Researcher: The target is an XRE family transcriptional regulator from Oxalobacteraceae.

Target sequence: MLKPVEPLLIDWFYVLLDIQRKGYTPATIGMAIDVPRTTILGWRDLHANPRHIDGEKLIALWCSVTGNTRETLPKATALKV

Starting nanobody, numbered sequentially: EVQLQASGGGLVQPGGSLRLSCAASGIILNEFLMSWYRQAPGKQREVVATILGNGFAFYQDSVEGRFTISRDMAKNTVYLQMNSLKPEDTAVYFCNAVRPTNDDEEYWGQGTQVTVSS

Predicted complex (target, then binder):
Amino acid sequence: MLKPVEPLLIDWFYVLLDIQRKGYTPATIGMAIDVPRTTILGWRDLHANPRHIDGEKLIALWCSVTGNTRETLPKATALKV
Amino acid sequence: EVQLQASGGGLVQPGGSLRLSCAASGIILNEFLMSWYRQAPGKQREVVATILGNGFAFYQDSVEGRFTISRDMAKNTVYLQMNSLKPEDTAVYFCNAVRPTNDDEEYWGQGTQVTVSS
Repeated sequence: MLKPVEPLLIDWFYVLLDIQRKGYTPATIGMAIDVPRTTILGWRDLHANPRHIDGEKLIALWCSVTGNTRETLPKATALKV
Repeated sequence: EVQLQASGGGLVQPGGSLRLSCAASGIILNEFLMSWYRQAPGKQREVVATILGNGFAFYQDSVEGRFTISRDMAKNTVYLQMNSLKPEDTAVYFCNAVRPTNDDEEYWGQGTQVTVSS
């Protein structure tokens, strides 16, 4: 049963940054989750949001690479920075 | 020198099973993204399954639930167990390794033909 929580806005830039800090490149991230490198760059550089399925794959990659749990995902404010 | 030796292909009837093997030398499997790709005649090569260094795996939608990628670290070998094979799975299958820290460090095995035909 899910508890009511604050809106969770995943900060995809920092998710990608964490993965890259472990040595992955945009190309190898794309290979891991079957997404073109240019799409990864769009998420990172143009603040595009992944579709739900791609987001779930990216979260799974982030967890596997960093050793963190989903609960510790980088979060963004609901407001622009 | 890095070598990837893919084997295990063959002719099988629909509904049958095959296990592909990719014996690797010159790399440590958990340092690489290991994938199986396939290429059917007249089509572009597509990824079928990928296993991450920590053992987590992703699958193409069309094979999920039927195919399983796995590793034997003692034999430095990656497997693709293919169950419930369909004619549309007919293709040349390739083993691929890429180092996550350097996408120029990418290696391909020779293809192994899988044919699913009655």

Modeller: All structures and outcomes here are computed predictions, with no measured affinities behind them.

Researcher: What does p.Leu33Lys, in the binder's CDR1, do?

Modeller: It ranks far worse than the starting design, our parent. Leu33 rests against the target's Tyr24 and Ala32, whereas the lysine candidate has no reliable placement. A charge is probably costly on this largely nonpolar patch.

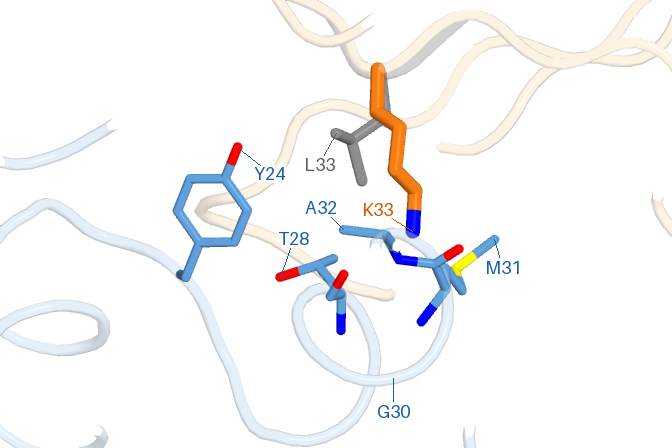
p.Leu33Lys overlaid on the parent's pose near target Tyr24 and Ala32, with the old side chain gray, the new one orange and target residues blue. These views use one predicted model apiece and draw its polar contacts as dashes; some don't hold up in repeat predictions, and the text doesn't count them.

Researcher: And p.Thr101Ile + p.Glu106Gln, in CDR3?

Modeller: That comes out far ahead in the prediction and becomes the parent. Ile101 keeps threonine's contact with Gly23, in a target loop, and adds a backbone-to-backbone hydrogen bond to it. Residue 106 only grazes target Met31, with or without its charge. The binder's Phe56 gains target Ser64 and Phe58 gains Leu61, while Leu33 loses Tyr24 and Asn54 stops packing against Ser64. Isoleucine may favor an extended backbone suited to the new bond, but neither edit is isolated.

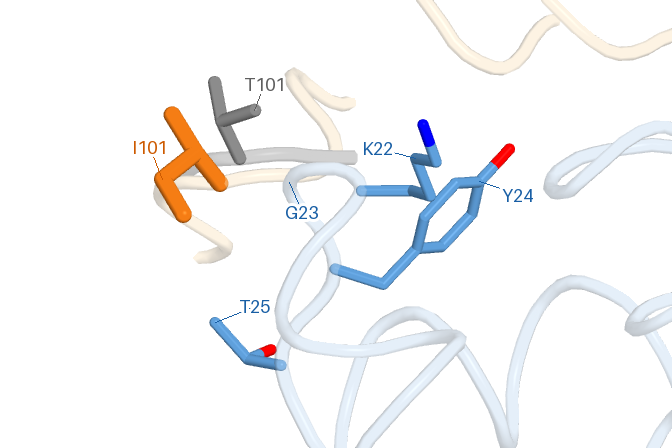
p.Thr101Ile beside target Lys22, Gly23, Tyr24 and Thr25.

Researcher: What about p.Asn96Phe + p.Pro100Thr + p.Asp103Ser?

Modeller: The predicted effect is strongly negative, and the docking becomes uncertain. In the parent, Pro100 lies against target Tyr24 and hydrogen-bonds through its backbone to Thr25 and Thr28. Asp103 touches target Ala27, and Asn96 skims Met31. Losing proline's rigidity could loosen CDR3, though any of these edits may contribute.

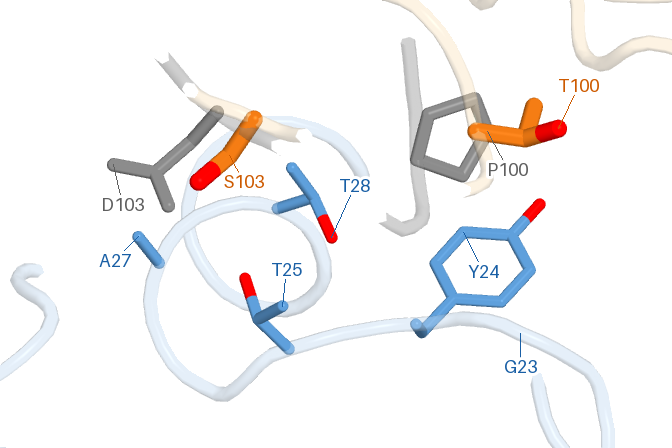
p.Pro100Thr and p.Asp103Ser overlaid on the parent's pose near target Tyr24, Thr25, Ala27 and Thr28.

Researcher: In CDR2, how does p.Phe56Leu + p.Phe58Tyr fare?

Modeller: Far worse in the ranking, with no dependable pose. The parent's rings cover a helical surface of the target: Phe56 on Ala60 and Ser64, Phe58 on Ile33, Lys57, Ala60 and Leu61. Leucine gives up a flat face, and tyrosine adds a hydroxyl that may lack a partner.

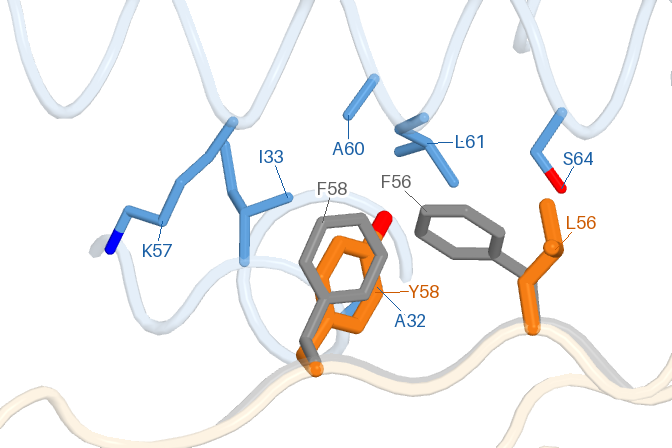
p.Phe58Tyr and p.Phe56Leu overlaid on the parent's pose near target Ile33, Lys57, Ala60, Leu61 and Ser64.

Researcher: What does p.Asp104Ser do alone?

Modeller: It falls far behind in the prediction. Neither side chain at this CDR3 position touches the target consistently, so the contacts offer no explanation.

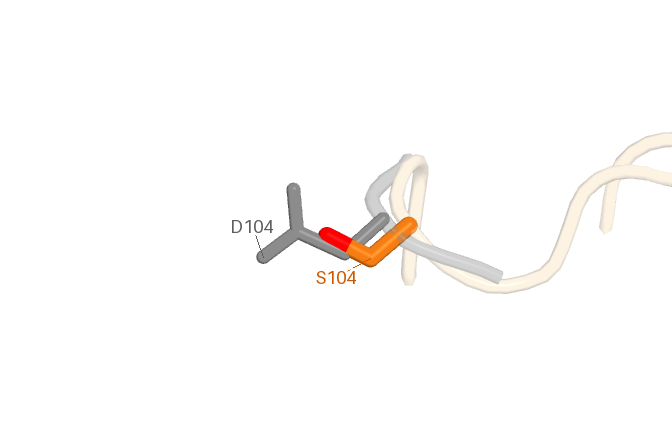
p.Asp104Ser, with no target residue close enough to draw.

Researcher: And p.Phe56Tyr + p.Pro100Val + p.Asp103Trp?

Modeller: This ranks much worse, and its placement is unresolved. It adds a hydroxyl to the ring by target Ala60, removes the proline by Tyr24 and puts a bulky indole by Ala27. Their effects cannot be separated.

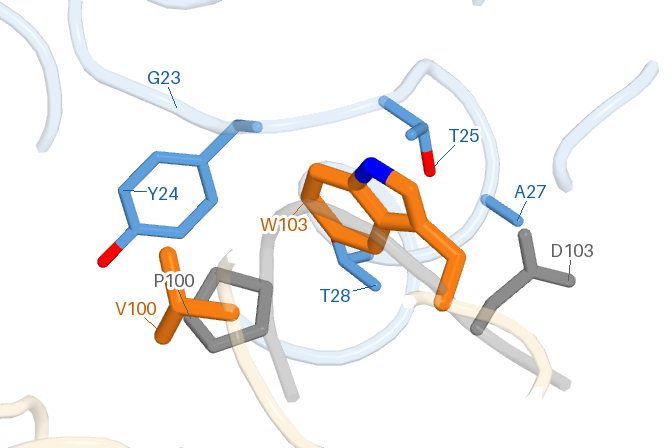
p.Pro100Val and p.Asp103Trp overlaid on the parent's pose near target Tyr24, Ala27 and Thr28.

Researcher: How about p.Leu33Ile?

Modeller: The predicted effect is large and negative. Leu33 contacts target Ala32, whereas isoleucine contacts Tyr24 instead. Both are hydrophobic and equal in size, so shape probably matters too: isoleucine branches closer to the backbone.

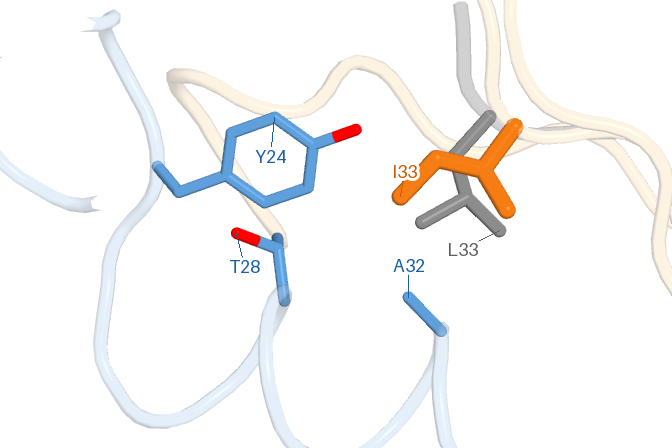
p.Leu33Ile near target Tyr24, Thr28 and Ala32.

Researcher: And p.Pro100Ile?

Modeller: It ranks better and is carried forward. Isoleucine retains the packing on target Tyr24 and the backbone hydrogen bond to Thr28, while the binder's Leu33 extends its reach to Tyr24, Thr28 and Met31. That broader packing may outweigh the loss of Ile101's hydrogen bond to target Gly23. Proline's rigidity is evidently not essential.

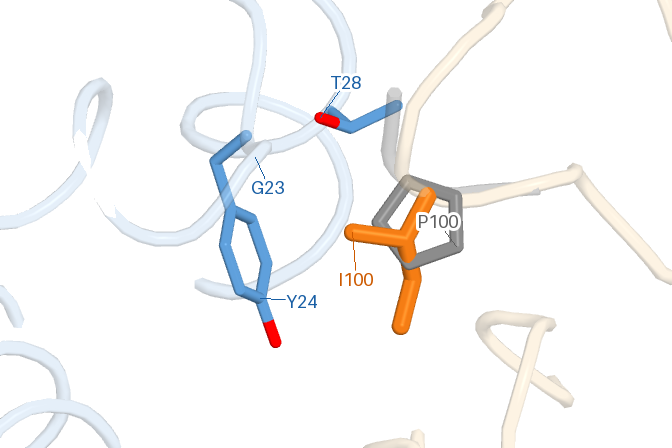
p.Pro100Ile beside target Gly23, Tyr24 and Thr28.

Researcher: What happens with p.Leu33Phe + p.Leu52Ile + p.Ile100Leu?

Modeller: It comes out far behind, without a trustworthy predicted pose. Leu33 already fits among target Tyr24, Thr28, Met31 and Ala32, where a ring may be too large. The other edits move the branch points of side chains resting on target Leu61 and Tyr24, which could also spoil the fit.

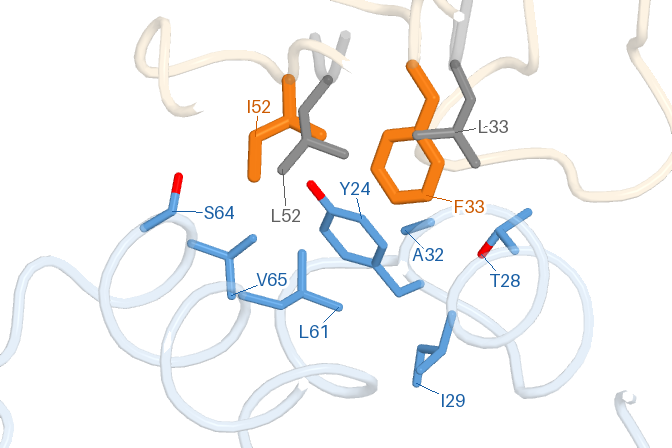
p.Leu33Phe and p.Leu52Ile near target Tyr24, Thr28, Ala32 and Leu61.

Researcher: And p.Asn54Met + p.Phe56Ser + p.Ile100Leu?

Modeller: That ranks far worse, with no settled binding mode. In this parent, CDR2's Asn54 hydrogen-bonds to target Ser64, including its backbone, which methionine is poorly equipped to do. Serine cannot cover target Ala60 as Phe56 does, and leucine changes the shape offered to Tyr24.

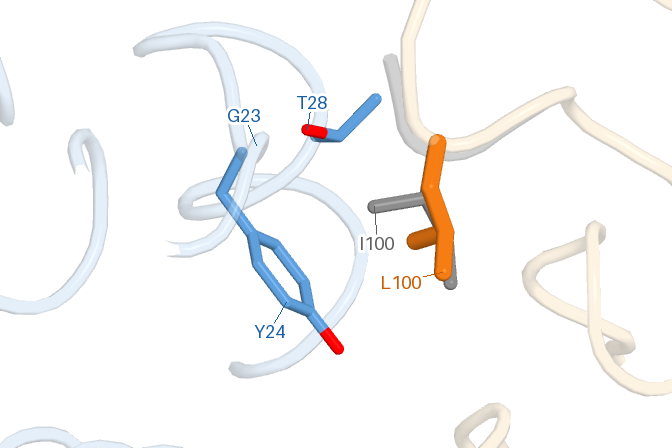
p.Ile100Leu overlaid on the parent's pose near target Gly23, Tyr24 and Thr28.

Researcher: What about p.Asn54Ser + p.Ile101Thr?

Modeller: The predicted effect is negative. Ser54 still hydrogen-bonds to target Ser64 but loses the bond to its backbone, perhaps through shorter reach. Thr101 stays against target Gly23. Elsewhere, the binder's Leu33 loses Met31 and Ala32, and Asp103 loses a hydrogen bond to Thr25. Either edit could be responsible.

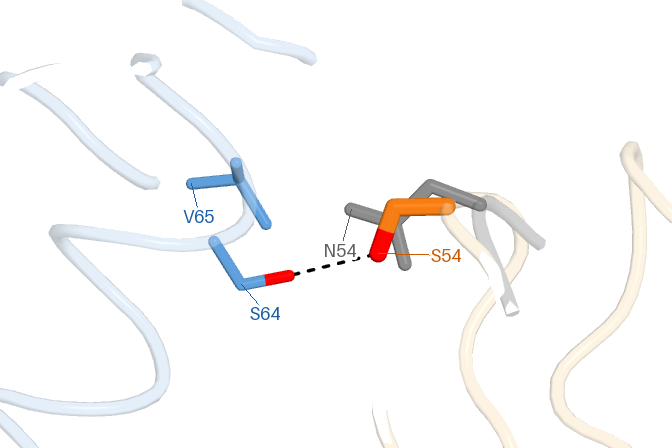
p.Asn54Ser beside target Ser64 and Val65.

Researcher: How does p.Thr50Ile, in CDR2, do?

Modeller: It ranks far worse. Thr50 only brushes target Met31 and Ala32, yet with isoleucine no convincing pose emerges. The site may lack room for the larger side chain or depend on the hydroxyl.

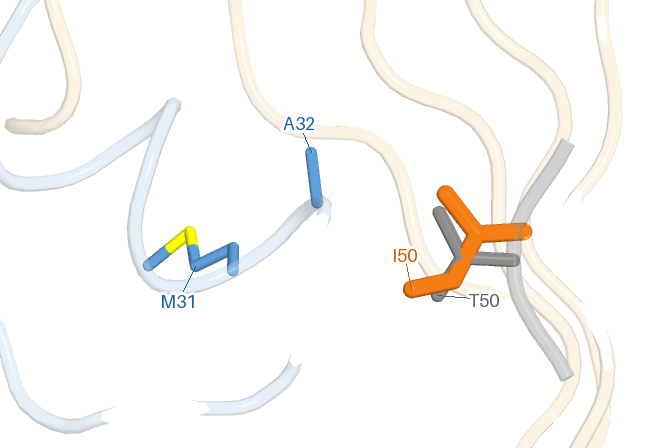
p.Thr50Ile near target Met31 and Ala32.

Researcher: And p.Phe56Ser + p.Phe58Leu + p.Ile100Tyr?

Modeller: The prediction puts it far behind and leaves its position uncertain. Both CDR2 rings disappear from the patch around target Ala60, plausibly leaving it poorly covered, while a larger ring replaces the isoleucine against Tyr24.

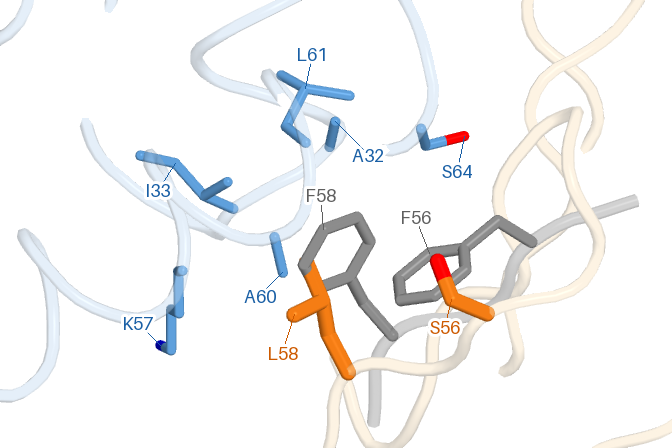
p.Phe58Leu and p.Phe56Ser near target Ile33, Lys57, Ala60, Leu61 and Ser64.

Researcher: What does p.Leu33Asp + p.Phe58Tyr give?

Modeller: A strongly negative predicted effect, with no reliable docking. Both edits add polarity to largely nonpolar contacts: a carboxylate near target Met31 and Ala32, and a hydroxyl on the ring that meets Ile33 and Leu61. Shedding water from those groups could be costly.

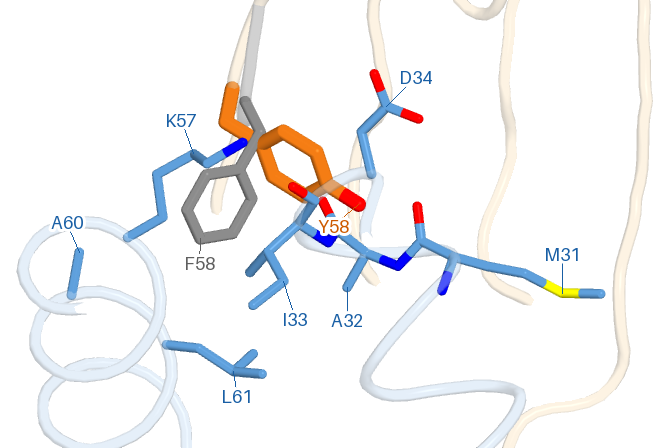
p.Phe58Tyr overlaid on the parent's pose near target Ala32, Ile33, Lys57, Ala60 and Leu61.

Researcher: And p.Phe56Tyr + p.Asp103Thr?

Modeller: It ranks much worse and cannot be placed with confidence. The parent's Asp103 touches target Ala27 and hydrogen-bonds to Thr25, an arrangement that neutral threonine may not reproduce. The extra hydroxyl near target Ala60 and Ser64 is an equally possible cause.

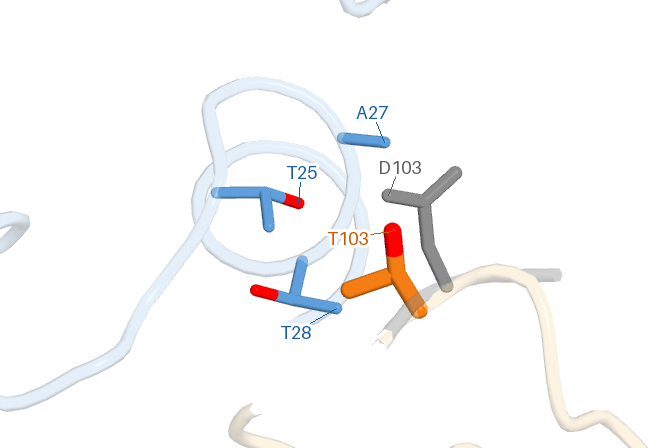
p.Asp103Thr overlaid on the parent's pose near target Thr25, Ala27 and Thr28.

Researcher: What about p.Gly53Pro + p.Ile100Pro + p.Asp104Ser?

Modeller: This comes out ahead in the prediction and becomes the parent. Restored Pro100 keeps the contacts with target Tyr24 and Thr28 and regains its backbone bond to Thr25, while Ile101 regains its bond to Gly23. The binder's Leu33 loses Met31, and Asp103 loses its bond to Thr25. Pro53 lightly touches target Tyr24, where glycine had no steady contact, and may stiffen CDR2. Ser104 still has no lasting contact. Both p.Asp104Ser and proline at 100 were less favored in earlier single-edit comparisons, so context seems to matter, and the gain belongs to the combination.

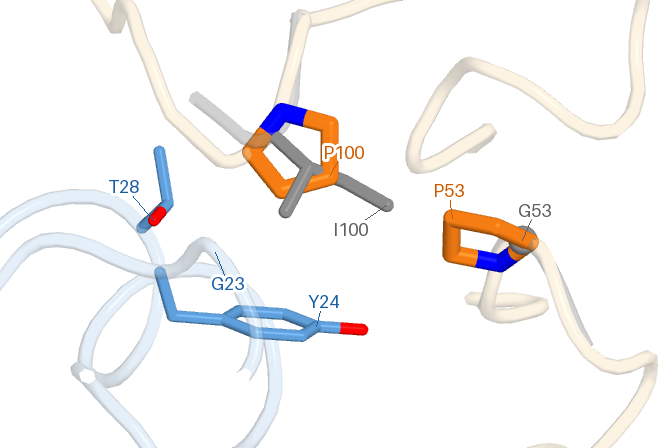
p.Ile100Pro and p.Gly53Pro near target Gly23, Tyr24 and Thr28.

Researcher: How does p.Leu52Gln + p.Asn96Tyr + p.Asp103Asn fare?

Modeller: It ranks far worse, with an indeterminate pose. Glutamine brings a polar amide to Leu52's hydrophobic contact with target Leu61, a plausible mismatch. The candidate also adds bulk near target Met31 and removes the charge beside Ala27.

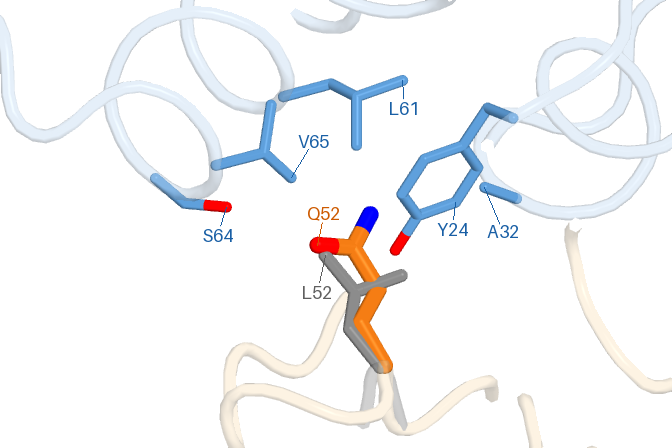
p.Leu52Gln overlaid on the parent's pose near target Leu61, Ser64 and Val65.

Researcher: And p.Leu33Val + p.Phe58Met + p.Asn96Asp?

Modeller: The predicted effect is heavily negative, and no clear pose remains. Valine may fall short of target Ala32, methionine replaces the rigid ring by Ile33 and Leu61 with a flexible chain, and aspartate adds charge near Met31.

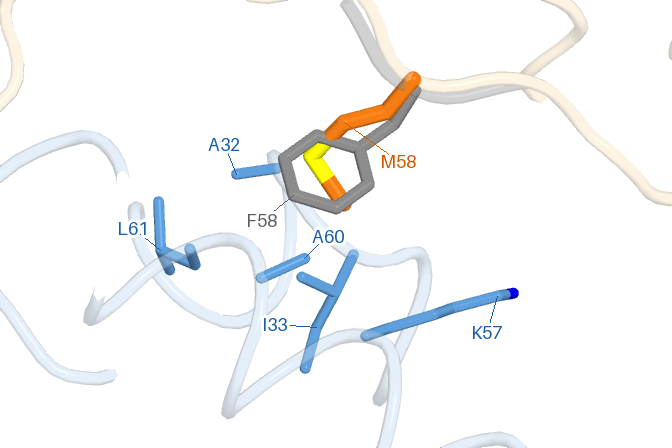
p.Phe58Met overlaid on the parent's pose near target Ile33, Lys57, Ala60 and Leu61.

Researcher: What about p.Leu33Met + p.Asn54Val + p.Phe58Val?

Modeller: It lands far behind in the prediction. Met33 reaches target Tyr24, Thr28 and Met31 as well as leucine's partner, Ala32. But Val54 merely rests against target Ser64, without asparagine's hydrogen bonds, and Val58 only grazes Ala32 and Ile33, leaving Lys57, Ala60 and Leu61. Those losses probably outweigh any benefit from methionine.

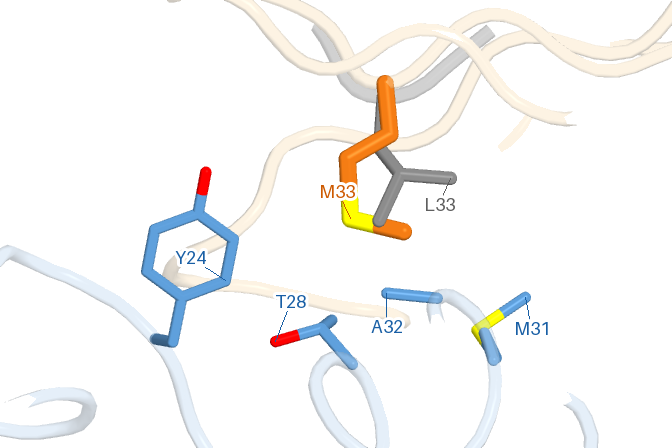
p.Leu33Met among target Tyr24, Thr28, Met31 and Ala32.

Researcher: Which design is best overall?

Modeller: The one carrying p.Gly53Pro + p.Thr101Ile + p.Asp104Ser + p.Glu106Gln relative to the start. It ranks far better than the starting nanobody, with a confidently predicted interface.

Final sequence: EVQLQASGGGLVQPGGSLRLSCAASGIILNEFLMSWYRQAPGKQREVVATILPNGFAFYQDSVEGRFTISRDMAKNTVYLQMNSLKPEDTAVYFCNAVRPINDSEQYWGQGTQVTVSS

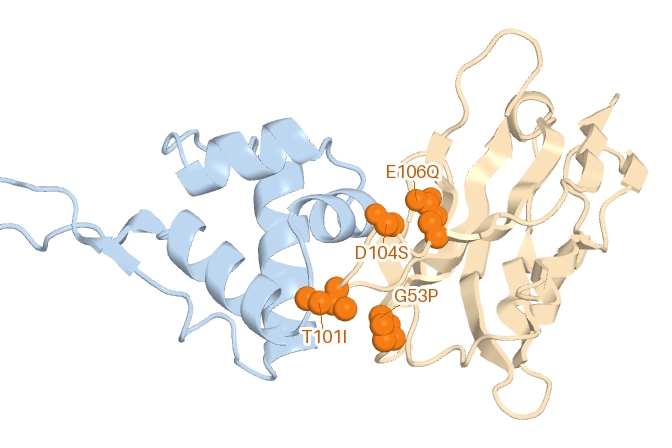
The final complex, with the target pale blue, the binder pale orange and side chains that differ from the start as orange spheres.

Researcher: So what does this target want from a binder?

Modeller: The predictions favor hydrophobic cover for its helices, with the binder's Phe56 and Phe58 around target Ala60, Leu52 on Leu61, Leu33 on Ala32 and Val98 on Met31. Beside these, Asn54 supplies an amide for hydrogen bonding to target Ser64, and framework Val47 rests on Asp34.

They also favor a CDR3 whose backbone pairs with the target's Gly23 to Thr25 loop, with Ile101 at Gly23, proline or isoleucine at 100 against Tyr24, and Asp103 by Ala27.

The clearest edits to avoid are lysine or isoleucine at binder position 33 and isoleucine at 50. Every candidate replacing Leu52, Asn54, Phe56, Phe58 or Asp103 also ranks worse, though always with other edits present. Serine at 104 is disfavored alone and appears favorably only in combination, so even positions without target contacts need judging in context.